# Fitting a minibinder to the strand edges of CarD

The surface this 78-residue minibinder covered on CarD, a bacterial transcription factor that binds RNA polymerase, consisted mainly of two strand edges and the hydrophobic side chains around them, with charged residues at the margins. All structures and binding effects described here came from computation rather than experiment.

Target sequence: MFKIGDRAVYPTQGLGVIEAIEAREFSGQHNKFYVLKIVDSDMTIMVPVTNAAQVGLRTVIERDQVSTIYTTLGEKQENGGAVASWSRRQREYNEKIKSGDLLEVAQVLRELYLIKEGKDLSYGEKKVLDLARRLLVKELAFAEGSEEQQVAERVESIFVN

Starting binder: MISYVVEFRGKFYERETREEALKLKKKLAKKYDPNNPEDKKYPEGLMGPVLLKVKKGKLPVIIYDKKKRKMKELPPPQ

A model of the two together, with the target as the first chain:
Amino acid sequence: MFKIGDRAVYPTQGLGVIEAIEAREFSGQHNKFYVLKIVDSDMTIMVPVTNAAQVGLRTVIERDQVSTIYTTLGEKQENGGAVASWSRRQREYNEKIKSGDLLEVAQVLRELYLIKEGKDLSYGEKKVLDLARRLLVKELAFAEGSEEQQVAERVESIFVN
Amino acid sequence: MISYVVEFRGKFYERETREEALKLKKKLAKKYDPNNPEDKKYPEGLMGPVLLKVKKGKLPVIIYDKKKRKMKELPPPQ
């Protein structure tokens, strides 16, 4: 159960703040909605309280999970085989980002950075990389209590030789 | 299954057909007032009430873009 002032994460949309819990009339019935303001955006999401868990609304990862995220980002993979088609990778990335699991978001970001080492990313690949990076950096910064710029630079430095 | 929802001033009105929902939208639009603080969230070109397509029987997740003054259902993540 979230309360006003809580931080929460909505899959694909990222970190937000519960600004209100509002009753709305829907077909003659009063239903409570979380009013989630997505940080650093003009987006607000109204999430039914009764369905919040089912849609994947969750708390920010714990501080003790932060190191696991950085470890996952830094895992080296020998890529001696062909990179899968964009069509297949796009489906896989979307599934991982929609899962709401920050570890899976980190896996997407890692793969795209590793591909970038060998060639320029396409427009579509850049869009997914930018989304995954934004989702990851904002949540990590809050979870560890660091400035977003510092976290962004640390994540980038993992992949710069 | 699809149903149609009209949103106006924080109330959601469900109708089974698009025709019924459009009729209600038109009726509620007569109440639209750009000077009413609650109505400032609506795009001026849409005349107030918002028509949404939603899954029948489910409470929608609604995303509001304040800059564009646009409201729509946000499909749940898979």

At the start, binder strand 2 made backbone hydrogen bonds to CarD's E25 and S27, while strand 4 paired with CarD's T44 and M46. The binder's tail lay across target residues including Y10 and V55. Each round edited the best design so far, and edits were dropped unless I say they were kept.

## The binder's first strand, tail and acidic residues

Round 1 was E7Y+P76M. The binder's E7, on strand 1, had no lasting target contact, and P76 in the tail only grazed CarD's Y10 and V55. With both edits in place, the binder was predicted to outbind the starting design by a wide margin, and both were kept. Y7 lay against CarD's R24 and hydrogen-bonded to it, while M76 rested on CarD's Q54 and V55. The binder also gained a salt bridge from E44 to that arginine, a backbone bond from G10 to target E25, and packing from F12 onto target F33. This round alone could not divide the credit.

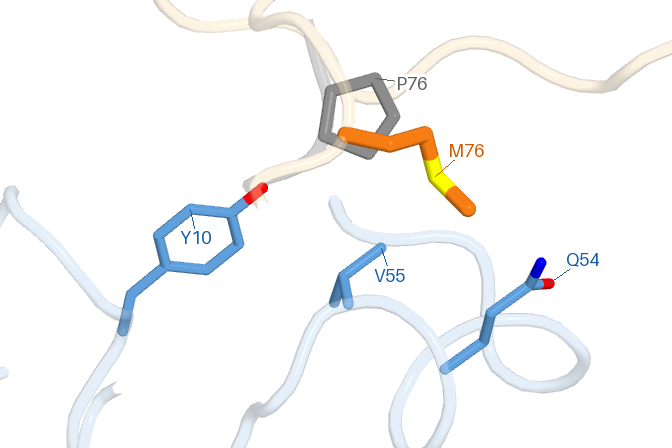
P76M beside CarD's Y10, Q54 and V55, with the old side chain in gray, the new one in orange and target residues in blue. Each close-up shows one of several predicted models, with close polar atoms joined by dashes; the text follows the consensus of the predictions, so the two can differ.

Round 2, Y7E+D65N, changed the tyrosine on CarD's R24 and a strand 4 aspartate that touched CarD's M43 near the like-charged D42. Predicted binding deteriorated sharply versus the best design so far. E7 had no steady partner, while N65 still touched the methionine. Losing the tyrosine's hold on the arginine probably outweighed any relief of charge repulsion.

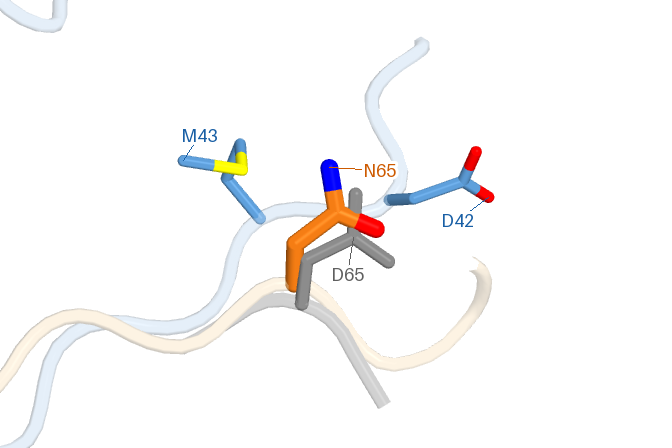
D65N, shown with CarD's D42 and M43.

Round 3 tried E44S, at the binder loop residue that formed a salt bridge with CarD's R24. The variant was expected to bind more weakly than the best design so far. Serine, short and neutral, made no stable target contact. The binder's K66 picked up contacts with target D42, but these apparently did not make up for the missing ion pair.

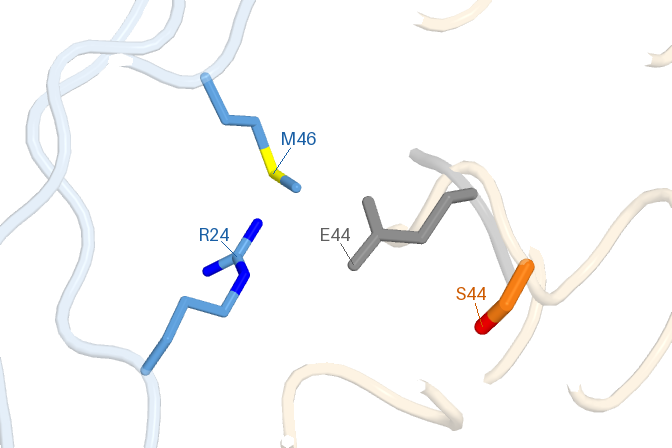
E44S near CarD's R24 and M46.

## Along the two paired strands

Round 4 combined I63V+L74E. The binder's I63, on strand 4, sat on CarD's M43 and I45, and L74 in the tail covered CarD's Y10 and I45. With these edits, the modelled binder underperformed the best design so far. V63 retained both partners, but E74 reached only the tyrosine. Either a smaller side chain or a charge on this hydrophobic patch could have been responsible.

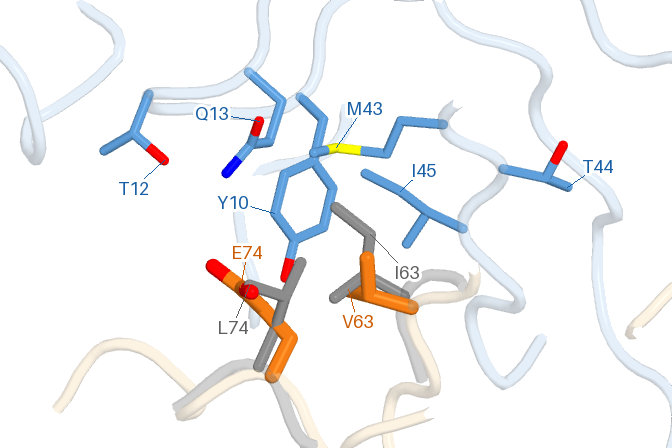
I63V+L74E among CarD's Y10, T12, Q13, M43, T44 and I45.

Round 5, K11M, replaced a strand 2 lysine that leaned on CarD's E25 and formed a salt bridge with it. Computed binding held steady, and the lysine stayed. Methionine preserved the packing without the charge, suggesting that this particular salt bridge added little, as often happens when water competes for the charged groups.

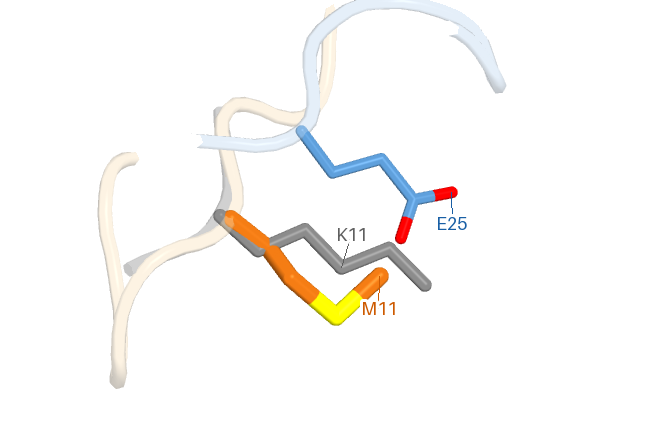
K11M next to CarD's E25.

Round 6 was E44A+D65N, neutralizing the binder's acid paired with target R24 and the one beside target D42 and M43. This variant was predicted to show weaker binding than the best design so far. A44 lost touch with CarD, while N65 lay against both of its neighbours there. The broken salt bridge seemed the likelier cause given round 3, though D65N was not isolated.

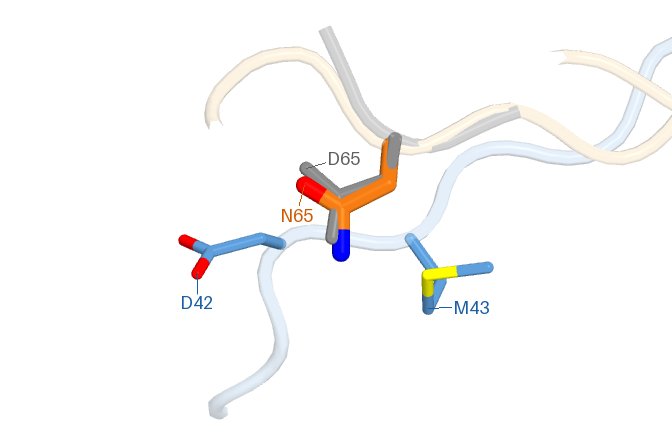
D65N alongside target residues D42 and M43.

Round 7 tested Y64F. This strand 4 tyrosine shared a backbone hydrogen bond with CarD's T44 and covered CarD's T44 and M46. With phenylalanine in place, the model appeared to match the best design so far, and the edit was not adopted. All those contacts survived, so the hydroxyl seemed dispensable in this background.

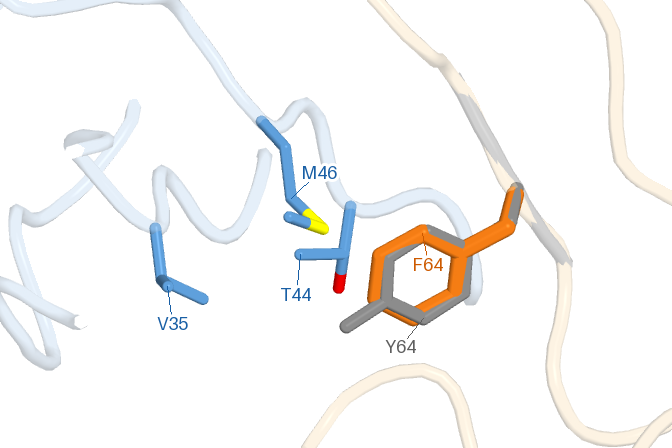
Y64F with CarD's V35, T44 and M46.

Round 8 was F12R, on strand 2. The binder's F12 nestled among CarD's R24, F26 and F33, with a backbone bond to CarD's E25. Predicted binding fell below that of the best design so far. R12 retained the backbone bond but packed only against target F26, and the binder's Y7 lost its hold on target R24. A positive side chain probably fitted poorly between two aromatic rings and another arginine.

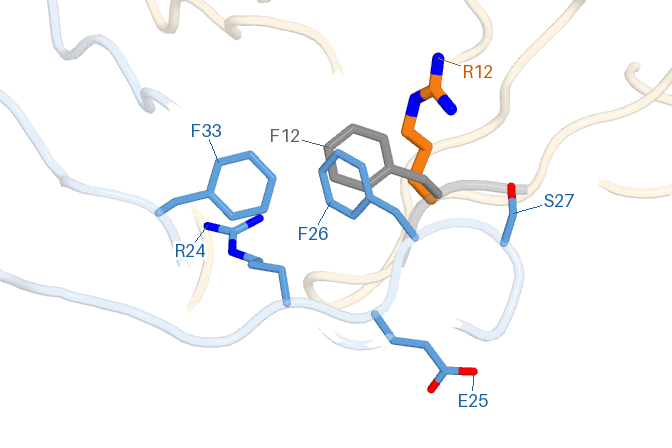
F12R amid CarD's R24, E25, F26, S27 and F33.

Round 9, F12R+E44Y, replaced that same phenylalanine along with the glutamate bridging to CarD's R24. The variant was expected to bind far more weakly than the best design so far. The complex could not be modelled reliably, so no new contacts could be assigned. Removing two of the target arginine's partners at once was a plausible cause.

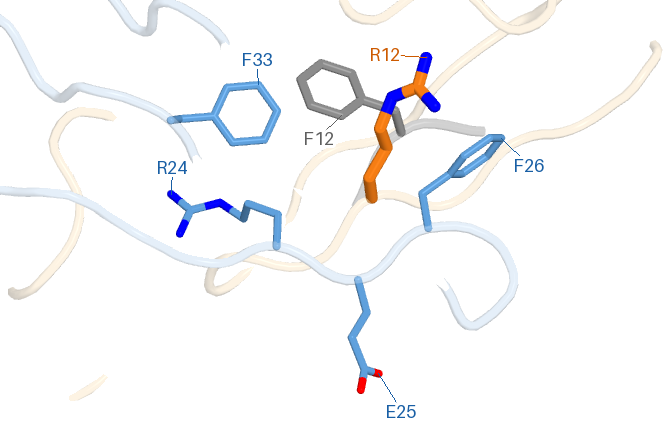
F12R, drawn with CarD's R24, E25, F26 and F33.

Round 10 tried Y64S, at the ring lying over CarD's T44 and M46. With serine there, the binder was predicted to fall far short of the best design so far. The backbone bond persisted, but the side-chain packing vanished, and the binder's G10 and K11 also lost their contacts with target E25. Taken with round 7, this suggested that the strand pairing needed a bulky side chain over it.

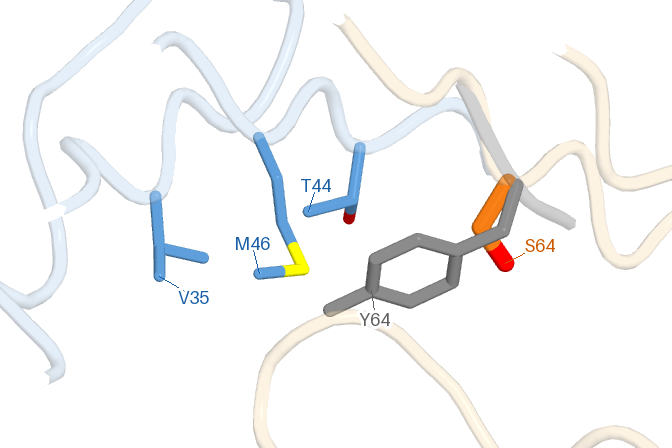
Y64S beside CarD's V35, T44 and M46.

Round 11, F12L, returned to the ring among CarD's R24, F26 and F33. Computed binding declined relative to the best design so far. Leucine held the backbone bond to target E25, but of the three packing partners it reached only F26. The binder's Y64 lost its packing too. Hydrophobicity alone was apparently insufficient, perhaps because it took a broad, flat ring to span this site.

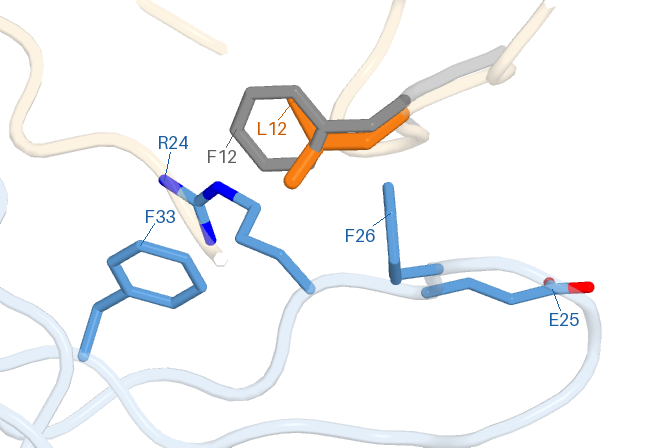
F12L with CarD's R24, E25, F26 and F33.

## The flanking loops

Round 12 was L59K+L74K. The binder's L59 touched CarD's F26, N31 and P48 and made a backbone hydrogen bond to CarD's N51, while L74 covered target Y10 and I45. The variant was predicted to bind less well than the best design so far. K59 retained the packing but not the hydrogen bond, and K74 merely brushed the tyrosine. Both charges tried at position 74 had thus lost target I45, hinting at a hydrophobic preference, although neither was tested alone.

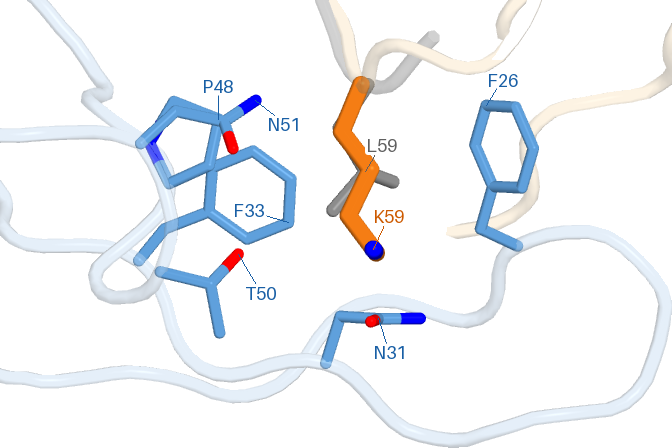
L59K near CarD's F26, N31, F33, P48, T50 and N51.

Round 13, E44M+K56P, changed the glutamate paired with CarD's R24 and a loop lysine with no regular target contact. With both in place, the modelled binder greatly underperformed the best design so far. M44 settled on target M46, P56 made no steady contact, and the binder's Y7 came away from target R24. Disruption around that arginine probably mattered, though the proline may also have strained its loop.

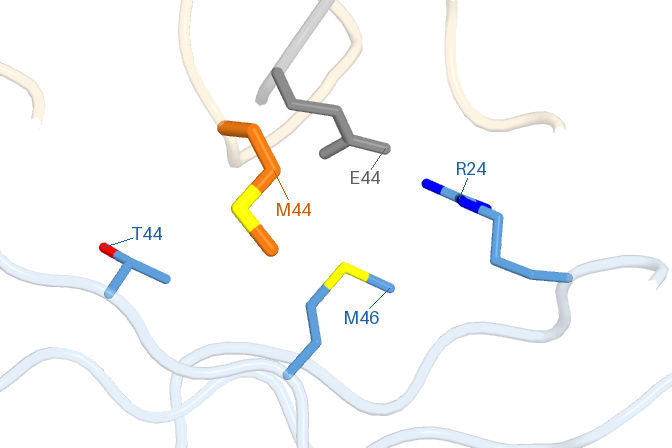
E44M with CarD's R24, T44 and M46.

## Around CarD's E25 and D42

Round 14 tried K11R, at the lysine that lay against CarD's E25 and paired with its charge. Predicted binding improved over the best design so far, and the edit was kept. Arginine made the same kinds of contact, and the binder's E44 gained packing on target M46. Since methionine had matched lysine, charge alone was an unlikely explanation. The broad guanidinium group may have met the carboxylate with better geometry.

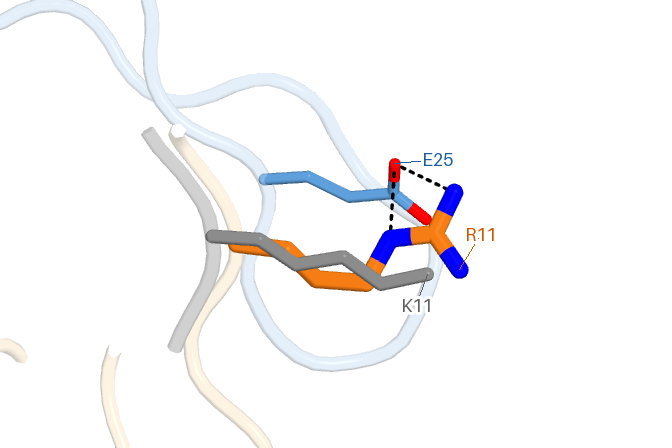
K11R beside CarD's E25.

Round 15 was G10D+R11K. Both binder residues engaged CarD's E25, the loop glycine through its backbone and the arginine through its side chain. The variant was expected to show weaker binding than the best design so far. D10 and K11 preserved those contacts, but the binder's E44 left target M46 and its K67 lost a salt bridge to target D42. Undoing round 14 might have explained this by itself, leaving the effect of G10D unclear.

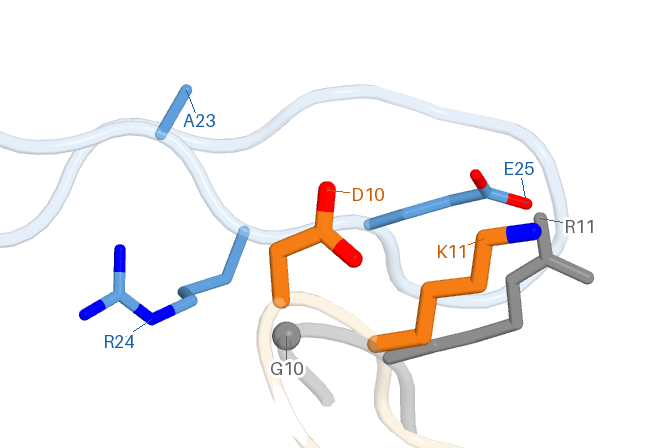
G10D+R11K along CarD's A23, R24 and E25.

Round 16, K66A, trimmed a loop lysine that only skimmed CarD's D42. With alanine in place, the binder was computed to match the best design so far, which remained unchanged. A66 made the same glancing contact, so the long side chain was probably contributing little.

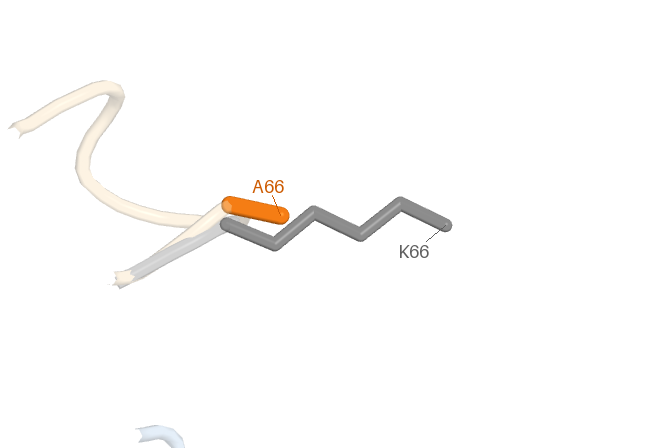
K66A, with no target residue near enough to be drawn.

## The strand edges and the helical patch

Round 17 repeated Y64F over CarD's T44 and M46, now in the binder carrying R11. This time, predicted binding deteriorated versus the best design so far. Phenylalanine again retained the backbone bond and both packing partners, so the contacts did not explain the difference. The tie in round 7 was evidently no guarantee in another background.

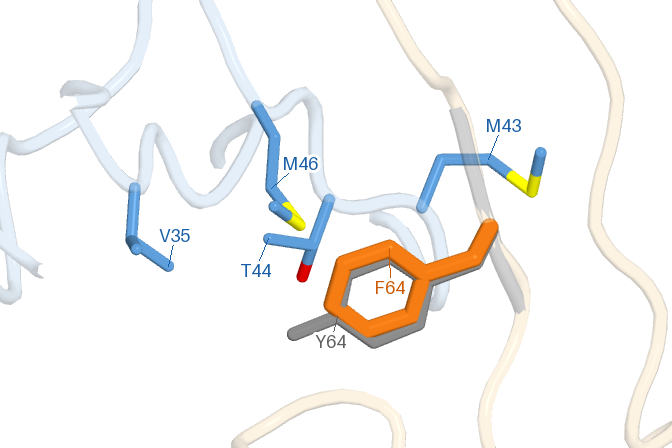
Y64F among CarD's V35, M43, T44 and M46.

Round 18, M76P, restored the original tail residue where methionine had rested on Q54 and V55 in a CarD helix. The variant was expected to bind on par with the best design so far, and methionine stayed. Proline only grazed target V55, while the binder's P77 gained contact with target K98. Together with round 2, this pointed to E7Y as the main source of the gain in round 1.

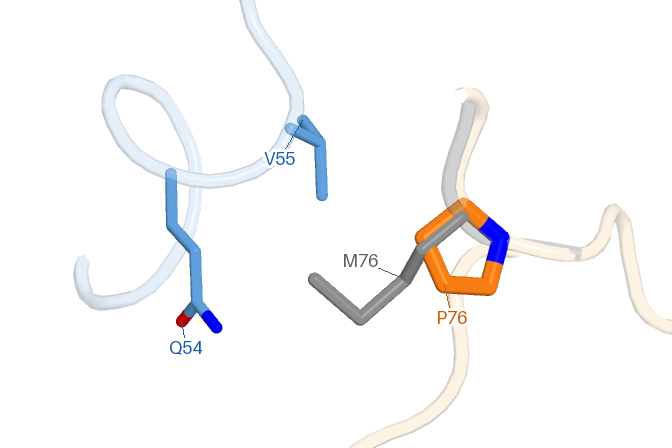
M76P next to CarD's Q54 and V55.

Round 19 was G10D+K66A, changing the glycine bonded to the backbone of CarD's E25 and the lysine at the fringe of CarD's D42. With this pair, the binder was predicted to underperform the best design so far. D10 held its backbone bond, and A66 gained a backbone bond and packing with target D42. However, the binder's E44 and Y64 both lost their packing. Because K66A alone had been neutral, G10D was the likelier culprit, perhaps through restricting the loop or placing an acid near target E25.

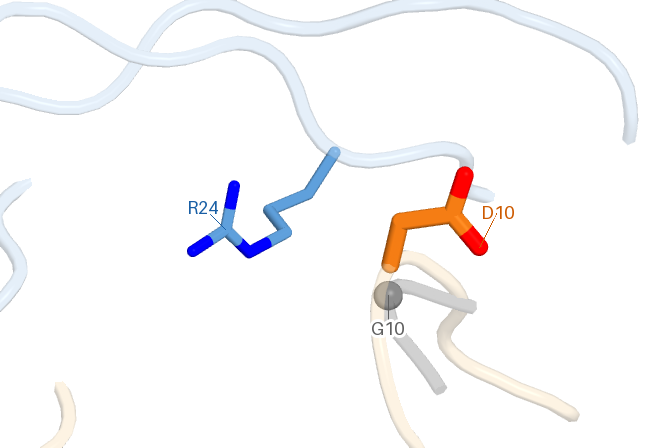
G10D near CarD's R24.

## The whole interface

The best design overall came from round 14 and carried E7Y+K11R+P76M. It was predicted to bind far better than the start, with a confidently modelled interface.

Final binder: MISYVVYFRGRFYERETREEALKLKKKLAKKYDPNNPEDKKYPEGLMGPVLLKVKKGKLPVIIYDKKKRKMKELPMPQ

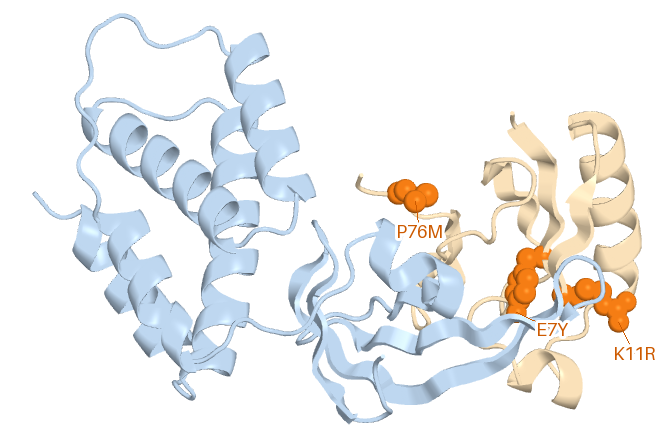
The final complex, with CarD in pale blue, the binder in pale orange and side chains that differ from the start as orange spheres.

Above all, the predictions favored surrounding CarD's R24. That meant a tyrosine at binder position 7 for packing and hydrogen bonding, a glutamate at 44 for the salt bridge, and a phenylalanine at 12 that also reached CarD's F26 and F33. Next door, arginine at binder position 11 suited target E25 better than lysine or methionine, and glycine looked preferable to aspartate at 10.

On the other strand edge, they favored backbone pairing with CarD's T44 and M46 beneath an aromatic ring at binder position 64, with tyrosine the safer choice. Sizeable hydrophobic side chains at 59, 63 and 74 also seemed worth retaining, though that evidence came only from paired edits. Binder positions 66 and 76 tolerated the single edits tried. For predicted binding, the changes to avoid were removing the rings at 7, 12 or 64, giving up the acid at 44, and probably putting charges on the hydrophobic patch around CarD's Y10 and I45.